# Antibody changes at the surface of an Anaerofustis glutaredoxin domain

The target was a glutaredoxin domain-containing protein from Anaerofustis, possibly a single domain of it.

Target sequence: MSFKMYGMNSCIDCINAKKLLKEKNINYELIEITEDTTSMKEFLKLRDNLNEFVKVRQRSTIGVPFFVFDDGKMTFDVDEAIEHYKK

Starting antibody Fv: VH: EVQLVESGGGVVQPGRSLRLSCAASGFTFLIYDMHWVRQAPGKGLEWVAVIRFDDDNKYYADSVKGRFTISRDNSKSTLYLQMNNLRAEDTAVYYCARAVSPIATLGKPPPSQLAYWGQGTLVTVSS VL: QSVLTQPPSVSAAPGQKVTISCSGSSSNIGRSSVSWYQQLPGTAPKLLIYDNNKRPSGIPDRFSGSKSGTSATLGITGLQTGDEADYYCGTWDSSLNAVVFGGGTKLTVL

Predicted starting complex, target first:
Amino acid sequence: MSFKMYGMNSCIDCINAKKLLKEKNINYELIEITEDTTSMKEFLKLRDNLNEFVKVRQRSTIGVPFFVFDDGKMTFDVDEAIEHYKK
Amino acid sequence: EVQLVESGGGVVQPGRSLRLSCAASGFTFLIYDMHWVRQAPGKGLEWVAVIRFDDDNKYYADSVKGRFTISRDNSKSTLYLQMNNLRAEDTAVYYCARAVSPIATLGKPPPSQLAYWGQGTLVTVSS
Amino acid sequence: QSVLTQPPSVSAAPGQKVTISCSGSSSNIGRSSVSWYQQLPGTAPKLLIYDNNKRPSGIPDRFSGSKSGTSATLGITGLQTGDEADYYCGTWDSSLNAVVFGGGTKLTVL
Repeated sequence: MSFKMYGMNSCIDCINAKKLLKEKNINYELIEITEDTTSMKEFLKLRDNLNEFVKVRQRSTIGVPFFVFDDGKMTFDVDEAIEHYKK
Repeated sequence: EVQLVESGGGVVQPGRSLRLSCAASGFTFLIYDMHWVRQAPGKGLEWVAVIRFDDDNKYYADSVKGRFTISRDNSKSTLYLQMNNLRAEDTAVYYCARAVSPIATLGKPPPSQLAYWGQGTLVTVSS
Repeated sequence: QSVLTQPPSVSAAPGQKVTISCSGSSSNIGRSSVSWYQQLPGTAPKLLIYDNNKRPSGIPDRFSGSKSGTSATLGITGLQTGDEADYYCGTWDSSLNAVVFGGGTKLTVL
């Protein structure tokens, strides 16, 4: 099951997620949210509007890494993403 | 369960306007690009328009450019098609459709393989 | 004329196999994934094949798809009378910035 990962280079959890995904030879599409304003706007549309981000908004955290699968599954947890990928 | 329900069709005279609605449920509407496809009676499928999840990115078939406007209200999980200056050749069943996959990334075409379709709403343009 | 070309009709007996061709160009099939749709009489289209050769859940494996160059093919084996329908190919066209469909193929099961 193919997926996108929203992340940023300065986020330690994103760095660790990328390392784990590479170690397991998992192919995915990386959206580096700090690369340009279009990528940032795409992420902020999700962050500002999805129910999955309620706690992120309340805590004023960024909300990365975030994984979106082709079947619509969404998670913040790389281990859940790896498990769903194998399906 | 994914559901798409179109409404707003009817009989109108040439030159008039109609607004179609598509109520979506059973999926996270915000993350999907949404399409309109039409089918004239006894004819094949004709794609009409797509609106990407970000509202800023819309594509139209040449046959409807300048006359039709696609829009969405993510808070209501509803897709719209405003059809102005209607012509006899616009007579068709109009289907709302959702792509098989969530949004494509920047610089890629919108997801255009259509997994879920509504029942359609008939628009008849007749003098 | 449709941007993608399909035969107007095909037919075969129950239990037999048919193929339906879809011819395009480098701006559409040549660079974008192909999908196939079945439309039973009086109903909305239904996705049969996406990403050239993948079946959605619930589509039996007697339906298959392939793509070569600027052409795509839908294959249907073990034909049943319930397969009588119109079949459409579709893809993105990068020069038109639009989804394009074939003109449709009417399948008759004799």

The site spanned a helical stretch from Thr38 to Asn49, the adjoining Leu50, and strand and loop residues including Lys4, Glu29 and Val68 to Met74. Antibody residues carry H: (heavy chain) or L: (light chain), while target residues have no prefix. Numbering is sequential along each chain.

All structures and outcomes here were model predictions, not experimental measurements. Each round altered the current lead, and its changes were carried forward only if the variant ranked higher.

## Round 1: H:p.Tyr32Trp/p.Asp54Gly/p.Asp55Asn/p.Ser101Arg

H:Tyr32 in CDR-H1 grazed Asp70, Asp71 and Gly72. H:Asp54 and H:Asp55 in CDR-H2 lay at the edge of Lys45, and H:Ser101 in CDR-H3 rested on Asp70. Against the starting design, the variant was predicted to be far better, and it became the current lead.

H:Trp32 packed against Asp71, the H:Gly54 backbone hydrogen-bonded to Lys45, and H:Arg101 formed a salt bridge with Asp70. H:Asn55 stayed peripheral, while H:Pro102 lost contact with Val68 and Phe69. A larger ring and a positive charge plausibly suited the acidic loop, although neither was tested alone.

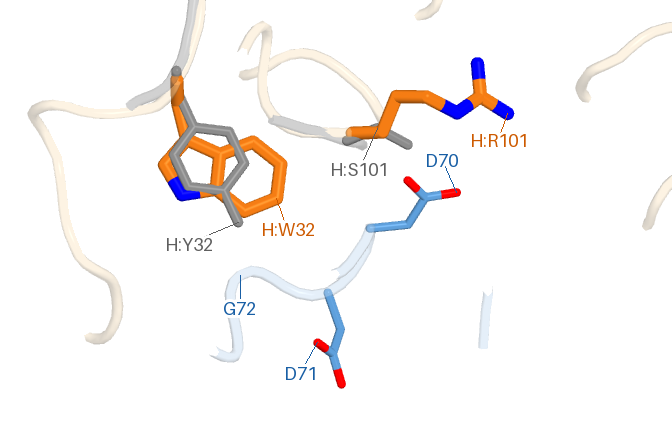
H:p.Tyr32Trp/p.Ser101Arg beside Asp70, Asp71 and Gly72, with old side chains in gray, new ones in orange and target residues in blue. Here and below, any dashes link polar atoms that lie close in one sampled model; only those that persist from model to model count as bonds in the text.

## Round 2: H:p.Ile103Val/p.Thr105Ser/p.Leu106Pro

In CDR-H3, H:Ile103 brushed Glu42, H:Thr105 hydrogen-bonded to Glu29, and H:Leu106 lay against Thr38 and Glu42. This form was predicted to grip the target less tightly.

H:Ser105 and H:Pro106 preserved their predecessors' contacts, and the H:Val103 backbone bonded to Lys4. These contacts did not explain the decline.

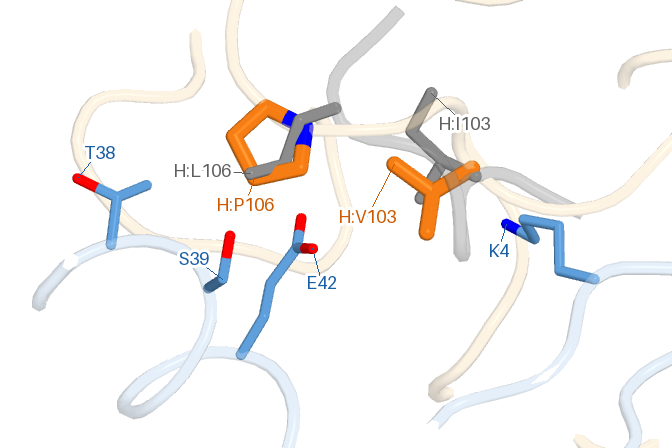
H:p.Ile103Val/p.Leu106Pro with Lys4, Thr38, Ser39 and Glu42.

## Round 3: H:p.Gly54Asn/p.Pro102Lys/p.Leu106Val

H:Gly54 bonded to Lys45 through its backbone, H:Pro102 in CDR-H3 packed against Asp70, and H:Leu106 covered Thr38 and Glu42. With these changes, the binder likely ranked far below the current lead.

No reliable binding arrangement emerged. Proline restricts backbone motion, so its loss may have loosened CDR-H3.

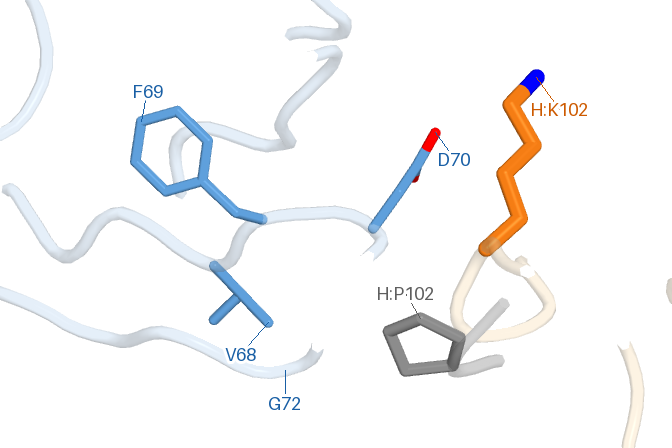
H:p.Pro102Lys near Val68, Phe69, Asp70 and Gly72.

## Round 4: H:p.Gly54Asp/p.Pro102Tyr/p.Leu106His

The same residues, facing Lys45, Asp70 and the Thr38/Glu42 pair respectively, received different replacements. The computed result was far worse than the current lead.

The complex could not be modelled with confidence. The starting design had accommodated H:Asp54, which made the bulky H:Tyr102 or the more polar H:His106 likelier causes.

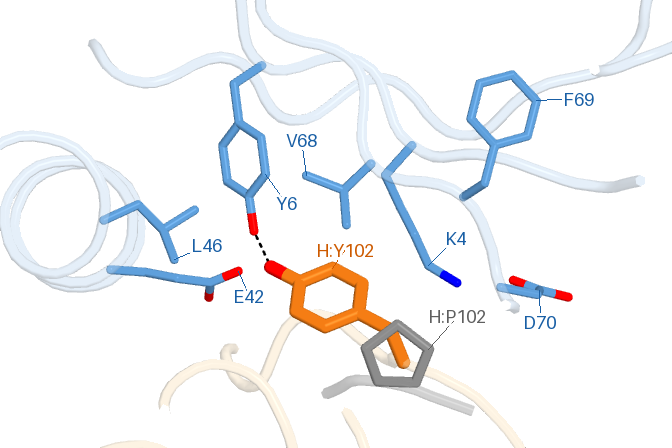
H:p.Pro102Tyr among Lys4, Tyr6, Glu42, Leu46 and Val68 to Asp70.

## Round 5: H:p.Gly54Phe/p.Arg101Ser/p.Ile103Val/p.Pro109Lys

H:Gly54 bonded to Lys45, H:Arg101 paired with Asp70, and H:Ile103 skimmed Glu42. H:Pro109 in CDR-H3 had no stable target contact. The modelled grip was far weaker.

Placement on the target was uncertain. Serine removed the positive charge facing Asp70, one possible cause among several.

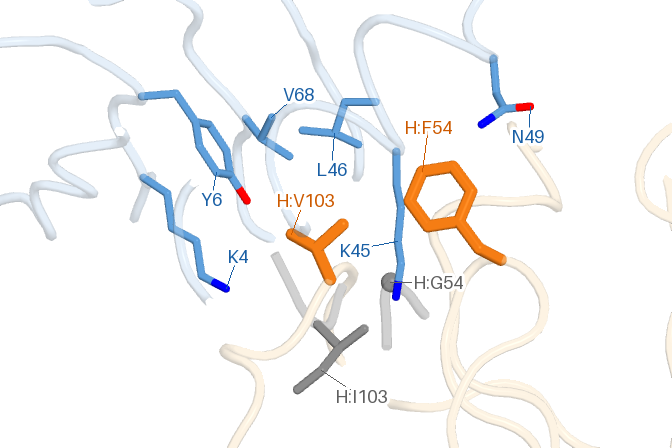
H:p.Gly54Phe/p.Ile103Val with Lys4, Tyr6, Lys45, Leu46, Asn49 and Val68.

## Round 6: H:p.Leu30Phe/p.Ile31Gly/p.Pro102Arg

In CDR-H1, H:Leu30 contacted Asn49 and Leu50, and H:Ile31 contacted Leu50 and Met74. H:Pro102 sat against Asp70. The variant was expected to rank far below the current lead.

It had no dependable pose. Glycine presumably removed hydrophobic cover from Leu50 and Met74, and the proline was lost as well.

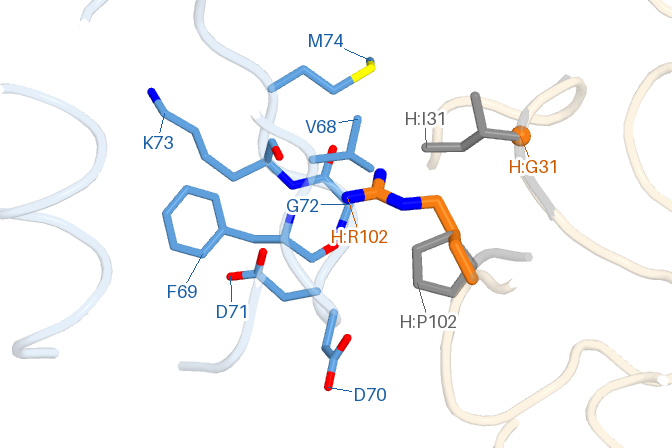
H:p.Ile31Gly/p.Pro102Arg overlaid on the earlier design's pose, beside Val68 to Met74.

## Round 7: H:p.Asp56Gly/p.Pro102Asn/p.Thr105Asn

H:Asp56 in CDR-H2 formed a salt bridge with Lys45, H:Pro102 touched Asp70, and H:Thr105 bonded to Glu29. The prediction was far worse than for the current lead.

No convincing complex formed in the model. Losing both a charge pair and the proline's rigidity could account for this.

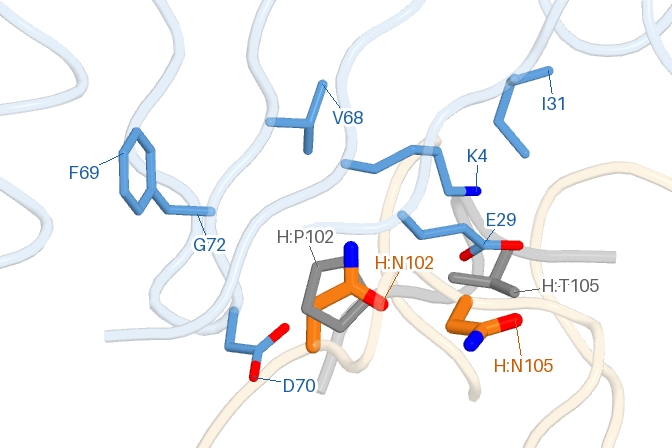
H:p.Pro102Asn/p.Thr105Asn with Lys4, Glu29, Ile31, Val68 to Asp70, and Gly72.

## Round 8: H:p.Phe53Leu/p.Asn55Asp/p.Arg101Met/p.Ala104Gly

H:Phe53 in CDR-H2 lay across Glu42, Lys45 and Leu46, and H:Asn55 grazed Lys45. In CDR-H3, H:Arg101 paired with Asp70, and H:Ala104 brushed Lys4 and Glu42. This form was predicted to hold the target far less tightly.

Its position was unresolved. Leucine offered the helix less surface and methionine offered Asp70 no charge, either of which may have mattered.

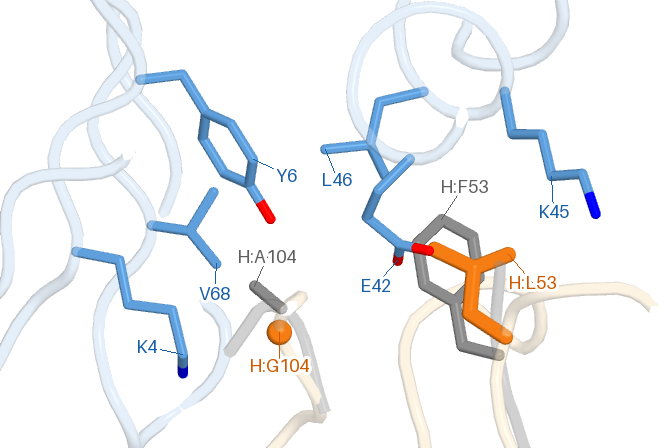
H:p.Phe53Leu/p.Ala104Gly with Lys4, Tyr6, Glu42, Lys45, Leu46 and Val68.

## Round 9: H:p.Thr105Ser/p.Leu106Pro/p.Pro111Gly

H:Thr105 bonded to Glu29 and H:Leu106 packed against Thr38 and Glu42, while H:Pro111 in CDR-H3 made no lasting contact. The variant ranked higher as a predicted binder and became the current lead.

H:Ser105 and H:Pro106 kept those contacts, H:Trp32 reached Gly72, and the H:Pro102 backbone bonded to Lys4. H:Gly111 stayed off the target. Round 2 had shared the changes at H:105 and H:106, so the difference lay in keeping H:Ile103, adding the flexible H:Gly111, or both.

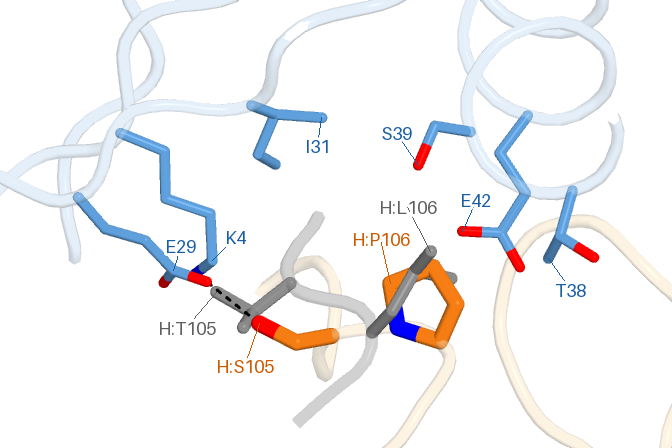
H:p.Thr105Ser/p.Leu106Pro with Lys4, Glu29, Ile31, Thr38, Ser39 and Glu42.

## Round 10: H:p.Gly54Phe/p.Arg101Ser/p.Ile103Pro

H:Gly54 now only grazed Lys45, and H:Arg101 packed against Asp70 without a salt bridge. H:Ile103 contacted Leu46 and Val68 and bonded to Lys4 through its backbone. The computed outcome was far worse.

No pose was trustworthy. Proline lacks a backbone NH and isoleucine's reach, so it may have disrupted this anchor, compounding the loss of arginine.

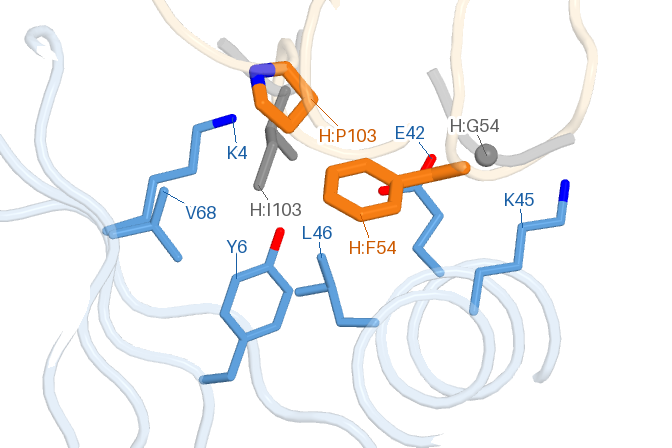
H:p.Gly54Phe/p.Ile103Pro with Lys4, Tyr6, Glu42, Lys45, Leu46 and Val68.

## Round 11: H:p.Leu30Lys/p.Asn55Glu/p.Ile103Val

H:Leu30 touched Asn49 and Leu50, H:Asn55 skimmed Lys45, and H:Ile103 engaged Lys4, Leu46 and Val68. The predicted grip was weaker than the current lead's.

H:Lys30 bonded to the Asn49 backbone and still touched Leu50, H:Val103 kept the same partners, and H:Glu55 had none. H:Arg52 gained a salt bridge with Glu42, while H:Trp32 left Gly72. The contacts gave no clear explanation, though valine may have filled the hydrophobic space less fully.

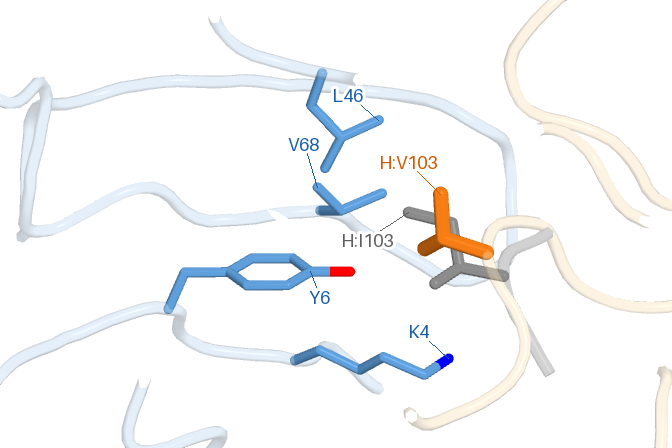
H:p.Ile103Val among Lys4, Tyr6, Leu46 and Val68.

## Round 12: H:p.Gly54Phe/p.Asp56Glu/p.Pro106Ser

H:Gly54 brushed Lys45, H:Asp56 formed a salt bridge with it, and H:Pro106 rested on Thr38 and Glu42. The variant likely ranked above the current lead as a binder, and replaced it.

H:Phe54 packed against Lys45 and Asn49, and the longer H:Glu56 added packing while keeping the salt bridge. H:Ser106 made only light contact. H:Ser105 switched from Glu29 to Glu42, and H:Lys108 paired with Glu29. Fuller enclosure of Lys45 plausibly helped. The earlier setbacks with H:Phe54 thus probably arose from accompanying changes.

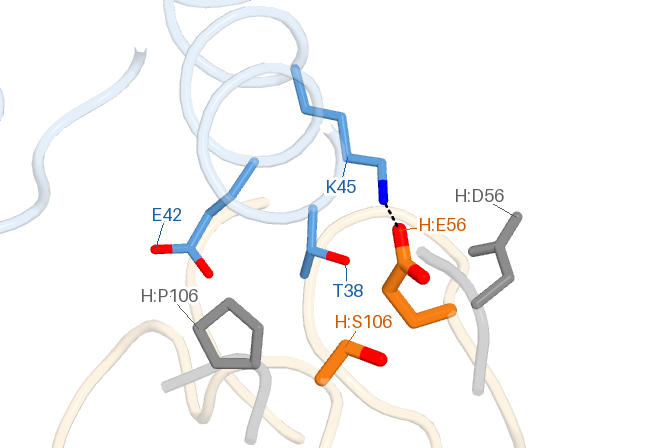
H:p.Asp56Glu/p.Pro106Ser with Thr38, Glu42 and Lys45.

## Round 13: H:p.Thr28Trp/p.Leu30Asn/p.Ile31Leu/p.Trp32Tyr

In CDR-H1, H:Thr28 touched Met74, H:Leu30 touched Asn49 and Leu50, H:Ile31 bridged Leu50 and Met74, and H:Trp32 covered Asp71 and Gly72. Against the current lead, the prediction was far worse.

The antibody could not be placed reliably. Reshaping so much of the loop probably spoiled its fit over Leu50 and Met74.

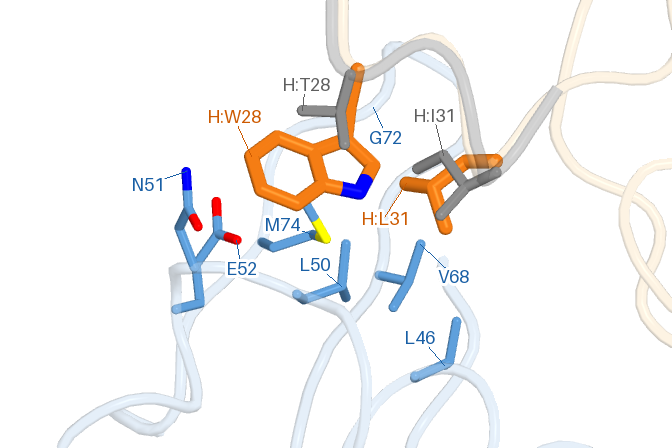
H:p.Thr28Trp/p.Ile31Leu superimposed on the earlier design's pose, near Leu46, Leu50 to Glu52, Val68, Gly72 and Met74.

## Round 14: H:p.Thr28Lys/p.Pro102Ala/p.Ser105Phe/p.Ser106Thr

H:Thr28 contacted Met74, H:Pro102 contacted Asp70, H:Ser105 bonded to Glu42, and H:Ser106 grazed Thr38 and Glu42. This form was modelled as gripping less tightly.

H:Lys28 added a salt bridge with Glu52, and H:Ala102 bonded to Asp70 backbone to backbone. H:Phe105 packed against Glu42 without the hydrogen bond, and H:Thr106 disengaged. H:Leu30 and H:Ile31 both left Leu50, a loss that new packing by H:Phe54 apparently did not offset.

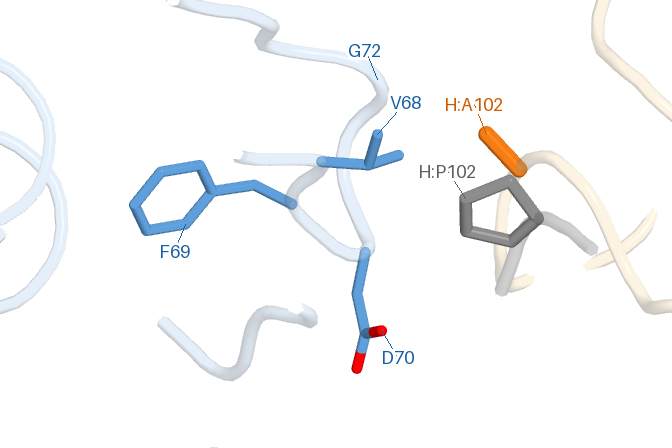
H:p.Pro102Ala beside Val68, Phe69, Asp70 and Gly72.

## Round 15: H:p.Trp32Tyr/p.Arg101Ser/p.Ser106Gly and L:p.Asn53Ser

H:Trp32 lay on Asp71 and Gly72, H:Arg101 lay on Asp70, and H:Ser106 skimmed Thr38 and Glu42. L:Asn53 in CDR-L2 had no persistent contact. The binder was expected to rank far below the current lead.

H:Tyr32 bonded to the backbone of Asp70 and Gly72, and H:Ser101 bonded to Asp70. H:Gly106 stayed marginal and L:Ser53 unengaged. Packing was lost at Lys45, Asn49 and Met74, suggesting that the new hydrogen bonds were a poor substitute for the larger side chains.

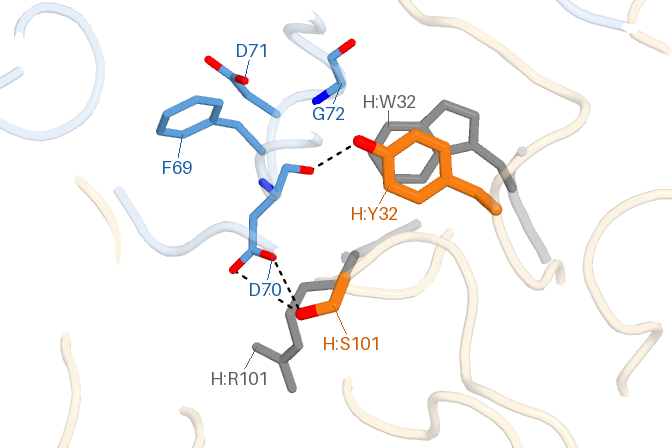
H:p.Trp32Tyr/p.Arg101Ser beside Phe69, Asp70, Asp71 and Gly72.

## Round 16: H:p.Thr28Phe/p.Arg101Ser and L:p.Val99Leu

H:Thr28 touched Met74 and H:Arg101 touched Asp70, whereas L:Val99 in CDR-L3 had no regular partner. The computed result was far worse.

No well-defined complex emerged. Arginine loss was again a plausible cause, as was crowding by H:Phe28.

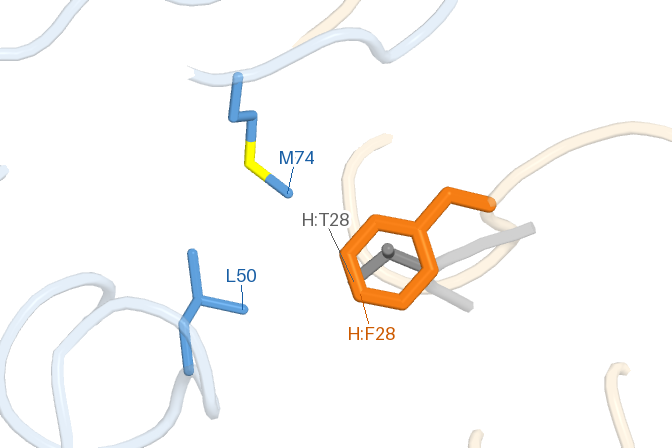
H:p.Thr28Phe next to Leu50 and Met74.

## Round 17: H:p.Leu30Lys/p.Phe54Leu/p.Arg101Ser/p.Ile103Val

H:Leu30 contacted Asn49 and Leu50, H:Phe54 contacted Lys45 and Asn49, and H:Arg101 contacted Asp70. H:Ile103 engaged Lys4, Glu42, Leu46 and Val68. The predicted grip was far weaker.

The pose was uncertain. H:Lys30 and H:Val103 had still allowed a defined complex in round 11, pointing tentatively to the changes at H:54 or H:101.

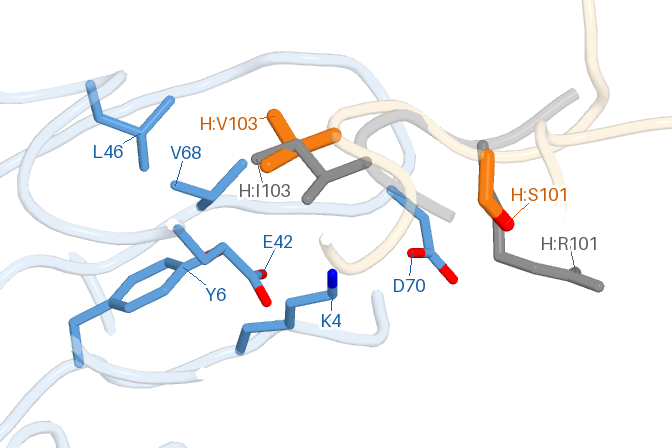
H:p.Arg101Ser/p.Ile103Val with Lys4, Tyr6, Glu42, Leu46, Val68 and Asp70.

## Final design

The round 12 variant was best overall, with a confidently modelled interface and a predicted rank far above the start. It carried H:p.Tyr32Trp/p.Asp54Phe/p.Asp55Asn/p.Asp56Glu/p.Ser101Arg/p.Thr105Ser/p.Leu106Ser/p.Pro111Gly.

Final sequence: VH: EVQLVESGGGVVQPGRSLRLSCAASGFTFLIWDMHWVRQAPGKGLEWVAVIRFFNENKYYADSVKGRFTISRDNSKSTLYLQMNNLRAEDTAVYYCARAVRPIASSGKPPGSQLAYWGQGTLVTVSS VL: QSVLTQPPSVSAAPGQKVTISCSGSSSNIGRSSVSWYQQLPGTAPKLLIYDNNKRPSGIPDRFSGSKSGTSATLGITGLQTGDEADYYCGTWDSSLNAVVFGGGTKLTVL

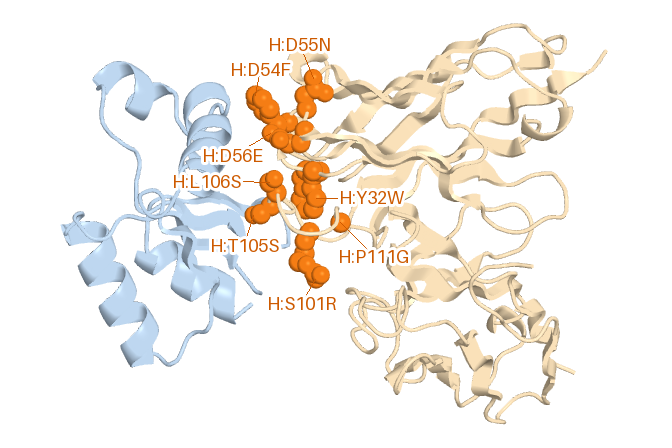
The final complex, with the target in pale blue, the binder in pale orange and side chains differing from the start as orange spheres.

## What the predictions favored

The heavy chain carried the interface. At the acidic Asp70–Asp71 loop, the predictions favored a large aromatic at H:32, a long basic side chain at H:101 and proline at H:102. They favored isoleucine at H:103 against Leu46 and Val68, with its backbone bonded to Lys4. Over Leu50 and Met74, they favored aliphatic residues at H:30 and H:31 beside the compact H:Thr28. Lys45 was best served by an aromatic at H:54 and an acid at H:56, Glu42 by a small hydroxyl side chain at H:105, and Glu29 by H:Lys108.

Changes to avoid included replacing H:Arg101, H:Pro102 or H:Ile103, putting a bulky ring at H:28, and trading packing for isolated polar contacts. Because changes always came in groups, these preferences remained inferences from combined effects.